# Fitting a minibinder to a Streptomyces SsgA family protein

The starting design is a 93-residue minibinder that lays its fifth helix against a Streptomyces SsgA family regulator of sporulation and cell division.

Target: MPITVEQPTGARLLTADEQEVAVPATLRYTSADPQAVHFVFPPWISLDGEEVTWTFARTLLEEGLAAPAVLGNVQVRPYGTARTVVELRAEEGVAAITFPTSALTRFLLSSLRVSG

Starting binder: SKKEEVLKKLENGEFNEETQKILMEFFPSPFFKKMLEQAKKDPEFKEDIRRRLVIYFRNGGGGKSSRSKSSSKNSAAAILFLILLQKFFSLNQ

Co-folded model of the target and the binder:
């Protein structure tokens, strides 16, 4: 039976002038998809009204906590001393969201306990 | 189709009330309406929105969810929204 870890986390959208806007997020991992982590945003954050899930390789997130790591259109890197930034690049532009590094670390440790 | 109609209008620089009405059918979020209201006051933001929407619709936005085989499964609509939200909040501080 697959086991799912969900962790509500206060994310912050990084604006062009380095201001931050609070955005609710849930970090999700399931043993049914052990190589991936999921960042879930509520439907009101999307223009089209759909729940949003960003899916990344778990190893990309792990590597990005320590040093800049890139896979495809996603980059994860340390941002200051206490936060980690996730950037998604598209032709439409770049979205950047920061998370407390301690929250990502705790989530990854929880995901290891259930990884099969 | 309405997607093709709105893309043609956007490509021609038409970002008037008719174009905006069509866009609100694709983007029902109350934040998008607030962004359009800000665009009336800020020509640079208006042009920025227009340009990014052209890219979004050219890349297959505004229809069924596109199927992506990348290691990242991210909605184009959500990425566009976050980009526009970043710009919007930069203007309203």
């Amino acid at each position: 039976m697959p086991i799912t870890v969900e962790q509500p986390t206060g994310a912050r959208l990084l604006t062009a002038d380095e201001q931050e806007v609070a955005v609710p997020a849930t970090l999700r991992y399931t043993s049914a998809d052990p190589q991936a982590v999921h960042f879930v945003f509520p439907p009101w954050i999307s223009l089209d009204g759909e729940e949003v899930t960003w899916t990344f390789a778990r190893t990309l997130l792990e590597e990005g906590l320590a040093a800049p790591a890139v896979l495809g259109n996603v980059q994860v890197r340390p941002y200051g001393t206490a936060r980690t930034v996730v950037e998604l690049r598209a032709e439409e532009g770049v979205a950047a969201i920061t998370f407390p590094t301690s929250a990502l670390t705790r989530f990854l440790l929880s995901s290891l306990r259930v990884s099969g | 189709s309405k997607k093709e109609e709105v893309l043609k209008k956007l490509e021609n620089g038409e970002f008037n009330e008719e174009t905006q009405k069509i866009l609100m059918e694709f983007f029902p979020s109350p934040f998008f309406k607030k962004m359009l209201e800000q665009a009336k006051k800020d020509p640079e933001f208006k042009e920025d929105i227009r340009r990014r929407l052209v890219i979004y619709f050219r890349n297959g936005g505004g229809g069924k969810s596109s199927r992506s085989k990348s290691s990242s499964k991210n909605s184009a609509a959500a990425i566009l929204f976050l980009i526009l939200l970043q710009k919007f909040f930069s203007l309203n501080q």

That helix meets nonpolar target residues including Leu13, Ile45 and Ala95. Binder residues 27 to 32 cover the target's Trp44, Leu47 and Asp48, while the fourth helix reaches its Glu91 and Glu92. Every structure and outcome here is a computed forecast, with no laboratory measurement behind it.

Replacements are always in the binder. Each step is compared with the working design, the best so far, which changes only when the modelled interface improves.

## The fifth helix and its surroundings

Step 1. Ile79 rests on target Leu88 and Ala90. What does leucine in its place do?

Prediction: The modelled interface holds level. Leucine touches target Ala90 and Ala95, suggesting that either greasy shape fits.

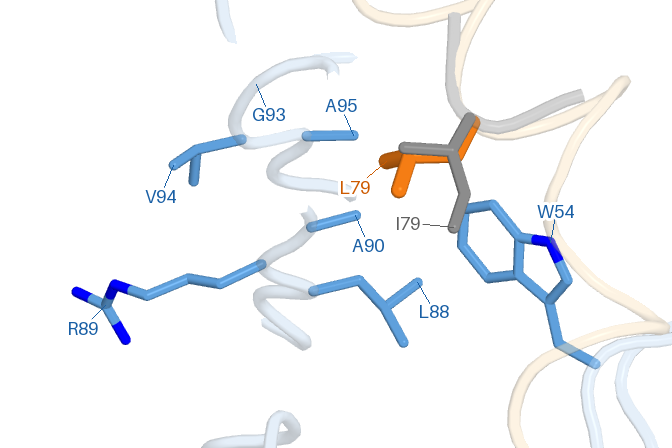
Leucine replacing Ile79 near target Leu88, Ala90 and Ala95, with the old side chain gray, the new orange and the target blue. Here and below, any dashes link polar atoms that lie close in one sampled model; the text counts only contacts that most of the models share.

Step 2. Phe31 touches target Trp44, and Phe32 target Leu47. What about valine in place of Phe31 and histidine in place of Phe32?

Prediction: Binding becomes less likely, by the model, with no dependable placement. A smaller side chain and a more polar one probably cover this hydrophobic patch poorly.

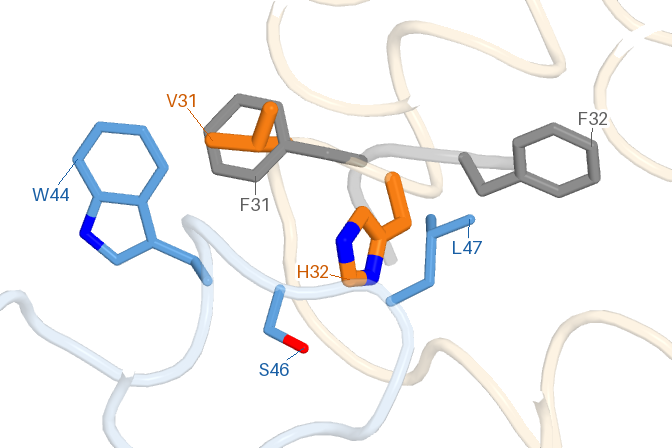
Val31 and His32 with target Trp44, Ser46 and Leu47.

Step 3. Ser71, in a loop, has no lasting target contact. Does glutamine in its place matter?

Prediction: Hardly. Glutamine finds no steady partner either, though binder Ser29 leaves target Leu47.

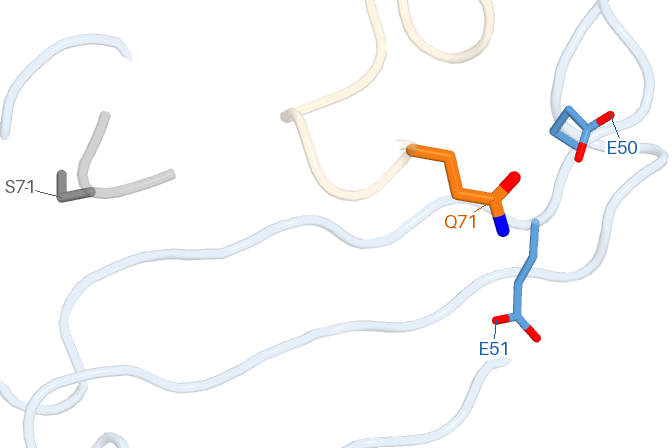
Glutamine replacing Ser71, superimposed near target Glu50 and Glu51.

Step 4. Phe81 covers target residues 45 to 47, Ile83 covers 92 to 94, and Gln86 covers 13 to 15, hydrogen-bonding to the Leu14 backbone. What follows from tyrosine, asparagine and serine in their respective places?

Prediction: The modelled interface is comparable. Tyr81 and Asn83 bond to the backbones of target Ile45 and Val94, perhaps offsetting the lost Leu14 bond.

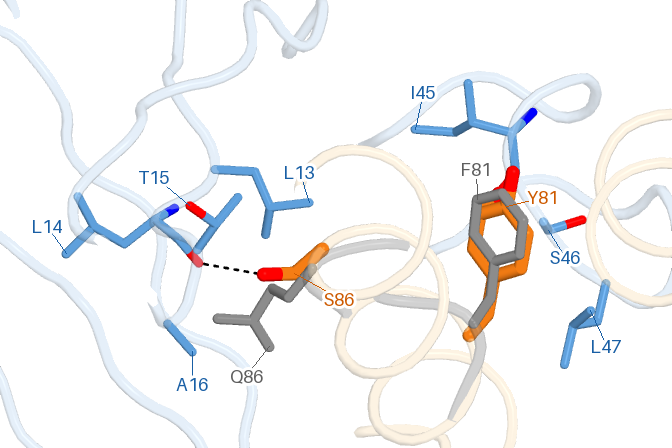
Tyr81 and Ser86 with target Leu13, Thr15 and Ile45.

Step 5. Glu25 and Asp48 have no steady target contacts, and Phe26 grazes target Leu47 and Asp48. What about threonine in place of Glu25, leucine in place of Phe26 and glutamine in place of the binder's Asp48?

Prediction: Little changes, probably because these positions remain peripheral.

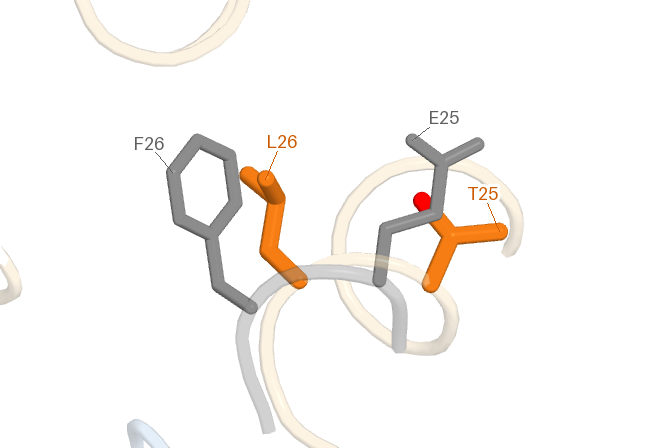
Thr25 and Leu26 superimposed on the old side chains, with no target residue nearby.

Step 6. Arg52 bonds to the backbone of target Glu92, Phe81 covers target residues 45 to 47, and Leu85 meets target Leu13. How do phenylalanine, isoleucine and aspartate fare in their respective places?

Prediction: The modelled interface deteriorates, and its arrangement becomes uncertain. Phenylalanine cannot make arginine's bond, and aspartate puts charge on a greasy face; either could contribute.

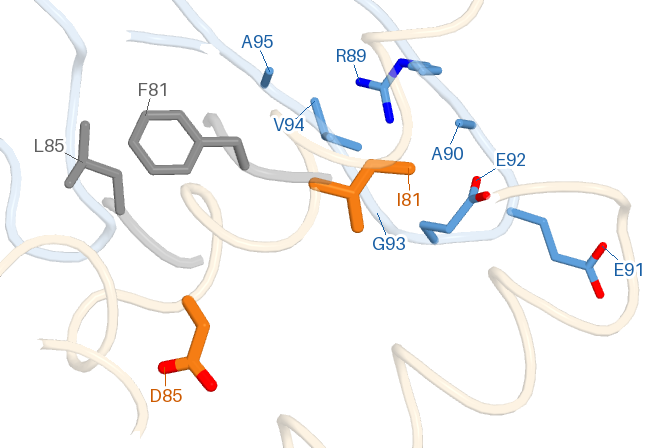
Ile81 and Asp85 laid onto the earlier pose, with target residues 89 to 95.

Step 7. Ala77 brushes target Ser46 and Leu47, Leu82 sits among target Leu13, Ile45, Trp54, Ala95 and Ile97, and Gln86 bonds to target Leu14. What about isoleucine, asparagine and glutamate in their respective places?

Prediction: The model finds binding less likely and no convincing fit. Burying polar Asn82 in a hydrophobic pocket is a plausible cause, though not an isolated one.

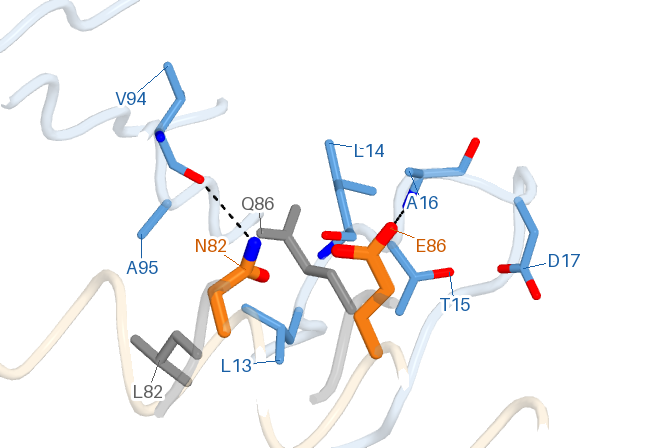
Asn82 and Glu86 with target Leu13, Leu14 and Ala95.

Step 8. Leu80 touches target Leu47, while Ser90 skims target residues 15 to 17. What happens with arginine in place of Leu80 and glutamate in place of Ser90?

Prediction: This variant is less likely to bind, by the model, and docks unreliably. Arginine may suit the nonpolar contact poorly, and target Asp17 may repel glutamate.

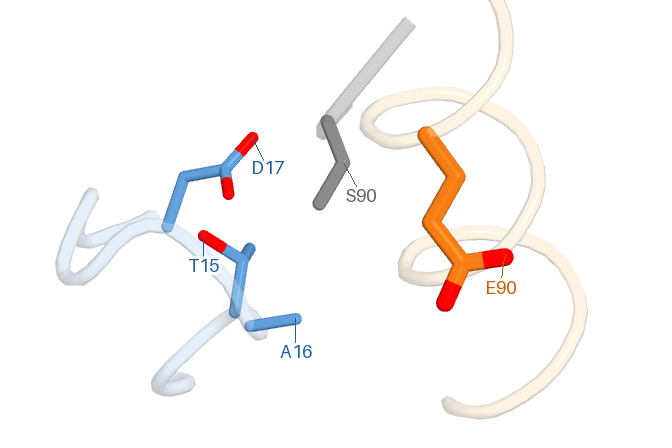
Glu90 with target Thr15, Ala16 and Asp17.

Step 9. Pro28 touches target Asp48, Phe81 target residues 45 to 47, and Leu85 target Leu13. What about glutamine, leucine and tryptophan in their respective places?

Prediction: The modelled interface deteriorates, leaving no trustworthy pose. Tryptophan's bulk or the loss of proline's rigidity could be responsible.

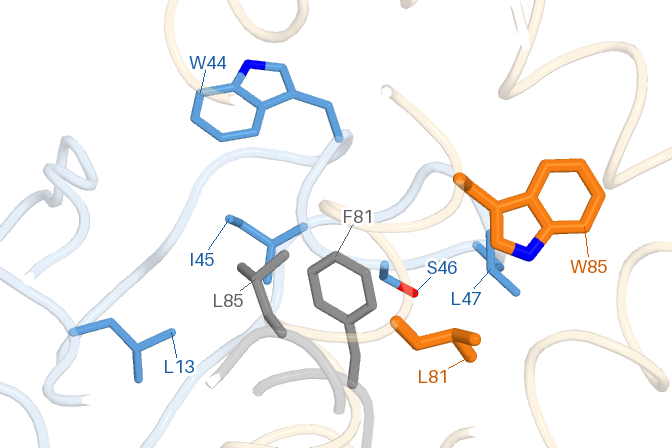
Leu81 and Trp85 with target Leu13, Trp44 and Ile45.

## The Trp54 pocket and the Trp44 patch

Step 10. Phe26 grazes target Leu47 and Asp48, Tyr56 grazes target Glu92, and Leu82 occupies the pocket by target Trp54. How do histidine in place of Phe26 and phenylalanine in place of both Tyr56 and Leu82 fare?

Prediction: The modelled interface improves, and all three replacements enter the working design. His26 has no steady contact, Phe56 reaches target Leu47, and Phe82 trades target Leu13 for Phe41 and Val52. Added nonpolar contact may help, but the credit cannot be divided.

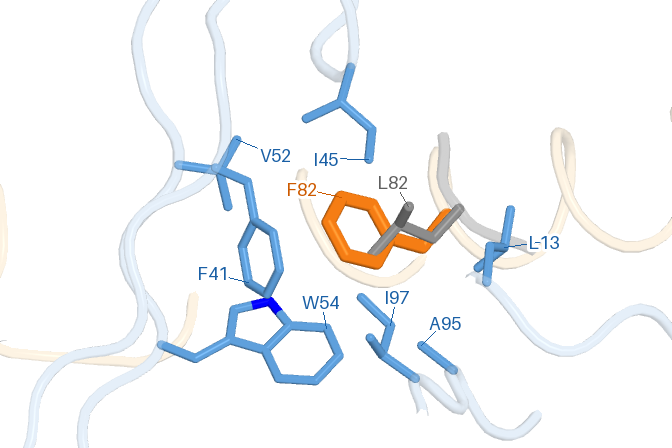
Phe82 among target Phe41, Ile45, Val52 and Trp54.

Step 11. Phe27 touches target Leu47, Ser71 has no steady partner, and Gln93 touches target Gln19. What about tryptophan, asparagine and tyrosine in their respective places?

Prediction: By the model, binding is less likely and the placement doubtful. The larger rings may fit badly, but no contacts establish this.

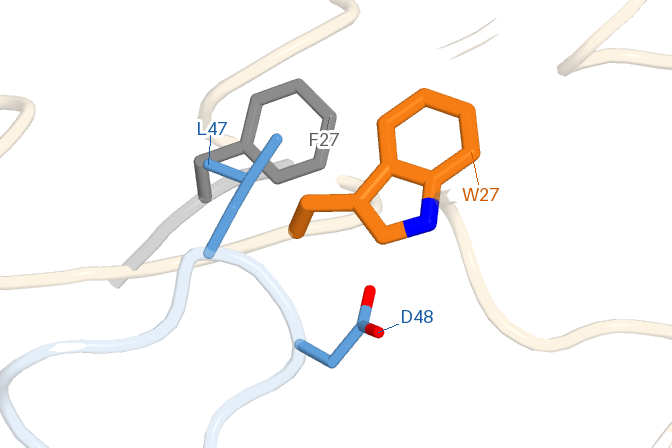
Trp27 with target Leu47 and Asp48.

Step 12. Phe82 spans the target pocket from Phe41 to Ile97. What does valine in its place do?

Prediction: The modelled interface improves, so Val82 is kept. It touches only target Ile45 and Ala95, while binder Arg52 gains a salt bridge to target Glu92. A compact side chain may let the binder settle more comfortably.

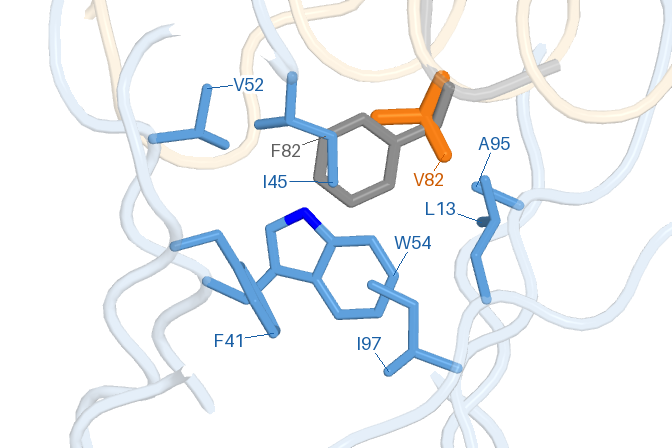
Val82 with target Ile45, Trp54 and Ala95.

Step 13. Phe31 touches target Trp44, Phe56 target Leu47, and Val82 target Ile45 and Ala95. What about methionine, tyrosine and leucine in their respective places?

Prediction: The modelled interface deteriorates. Leu82 reaches more of the pocket, but Met31 loses Trp44, Tyr56 loses Leu47, and binder Arg52's salt bridge disappears. Those losses probably outweigh the gains.

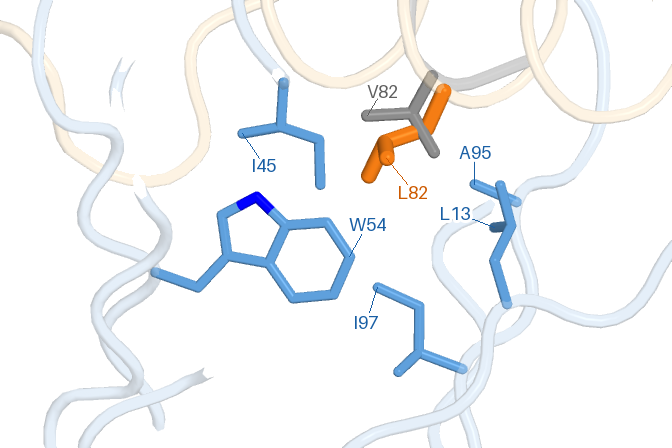
Leu82 with target Ile45, Trp54, Ala95 and Ile97.

Step 14. Phe31 lies against target Trp44. How does tryptophan in its place fare?

Prediction: Binding is less likely, by the model. The Trp44 contact survives, but binder Ile79 loses target Ala90 and binder Ser90 its bonds to target Asp17. The larger ring may shift the binder.

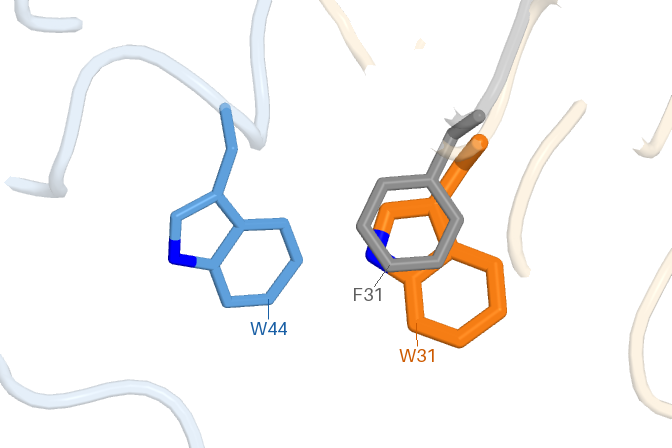
Trp31 with target Trp44.

Step 15. Leu85 now touches target Trp44 and Ile45. What about tryptophan in its place?

Prediction: The modelled interface deteriorates sharply, and no reliable pose emerges. There is probably too little room for the double ring.

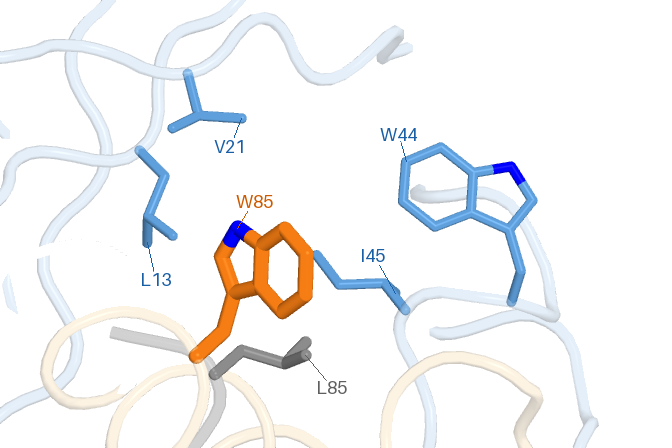
Trp85 with target Leu13, Val21, Trp44 and Ile45.

Step 16. Ser29 brushes target Trp44, and Phe81 covers target residues 45 to 47. What follows from glutamate in place of Ser29 and methionine in place of Phe81?

Prediction: The modelled interface improves greatly, and both are carried forward. Glu29 lies against target Trp44, Leu47 and Gly49, while Met81 keeps its predecessor's partners. Binder Arg52's salt bridge goes, but binder Asn59 regains a bond to target Glu91. Glutamate's reach, methionine's flexibility or both may improve the fit.

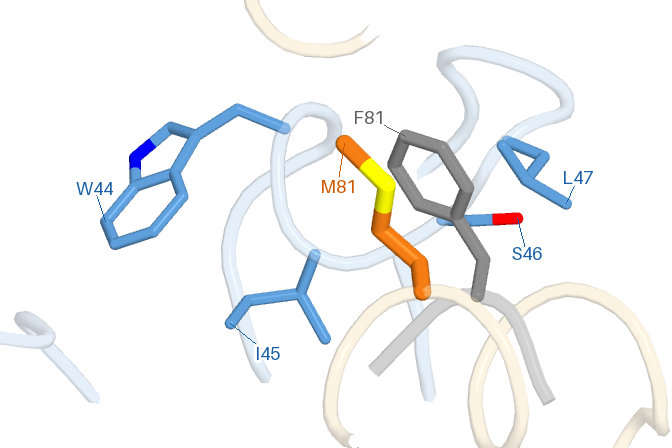
Met81 with target Trp44, Ile45, Ser46 and Leu47.

## The surface around Thr55 and Leu88

Step 17. Lys34 has no steady partner, Asn74 bonds to the backbone of target Thr55, and both Asn74 and Ile79 touch target Leu88. What about proline in place of Lys34, glutamine in place of Asn74 and valine in place of Ile79?

Prediction: The model rates binding less likely. Gln74 keeps its contacts and adds target Trp54, but Val79 loses Leu88, merely grazing target Ala90 and Ala95. Valine may be too short, or proline may disturb the third helix.

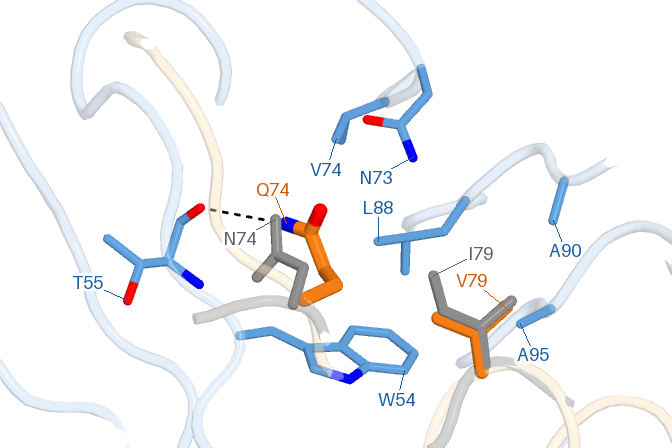
Gln74 and Val79 with target Trp54, Thr55 and Leu88.

Step 18. Leu53 has no steady target contact, and Asn74 meets target Thr55 and Leu88. How do phenylalanine in place of Leu53 and glutamine in place of Asn74 fare?

Prediction: The modelled interface is essentially unchanged, although Phe53 reaches target Leu47 and Gln74 again adds target Trp54. This suggests that glutamine was not the previous step's problem.

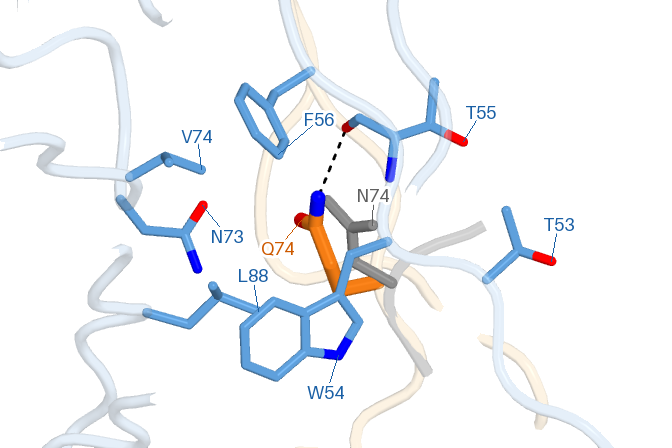
Gln74 with target Trp54, Thr55 and Leu88.

## What the target wants

The overall best design comes from step 16, carrying His26, Glu29, Phe56, Met81 and Val82. Its predicted interface is confident and far better than the starting one.

Final binder: SKKEEVLKKLENGEFNEETQKILMEHFPEPFFKKMLEQAKKDPEFKEDIRRRLVIFFRNGGGGKSSRSKSSSKNSAAAILMVILLQKFFSLNQ

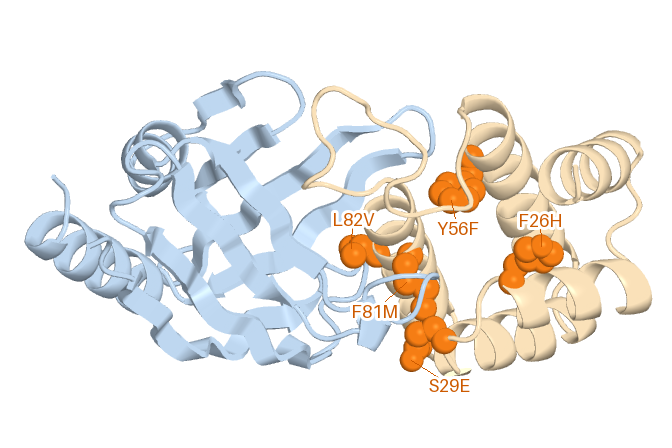
The final complex, target pale blue and binder pale orange, with changed side chains as orange spheres.

The predictions favor a fifth helix with modestly sized nonpolar side chains: isoleucine or leucine at 79, leucine at 80 and 85, and valine over phenylalanine at 82. Around target Trp44 and Leu47, they favor binder phenylalanines at 27, 31 and 32, with Glu29 and Met81 as a pair. Binder Arg52, Asn59, Asn74, Gln86 and Ser90 supply hydrogen bonds, mostly to target backbone.

The predictions argue against tryptophan at binder positions 31 and 85. Charge at 80 or 85 and a polar residue at 82 also look unfavorable, though each was tried only alongside other replacements. Extra contacts alone do not ensure better predicted binding.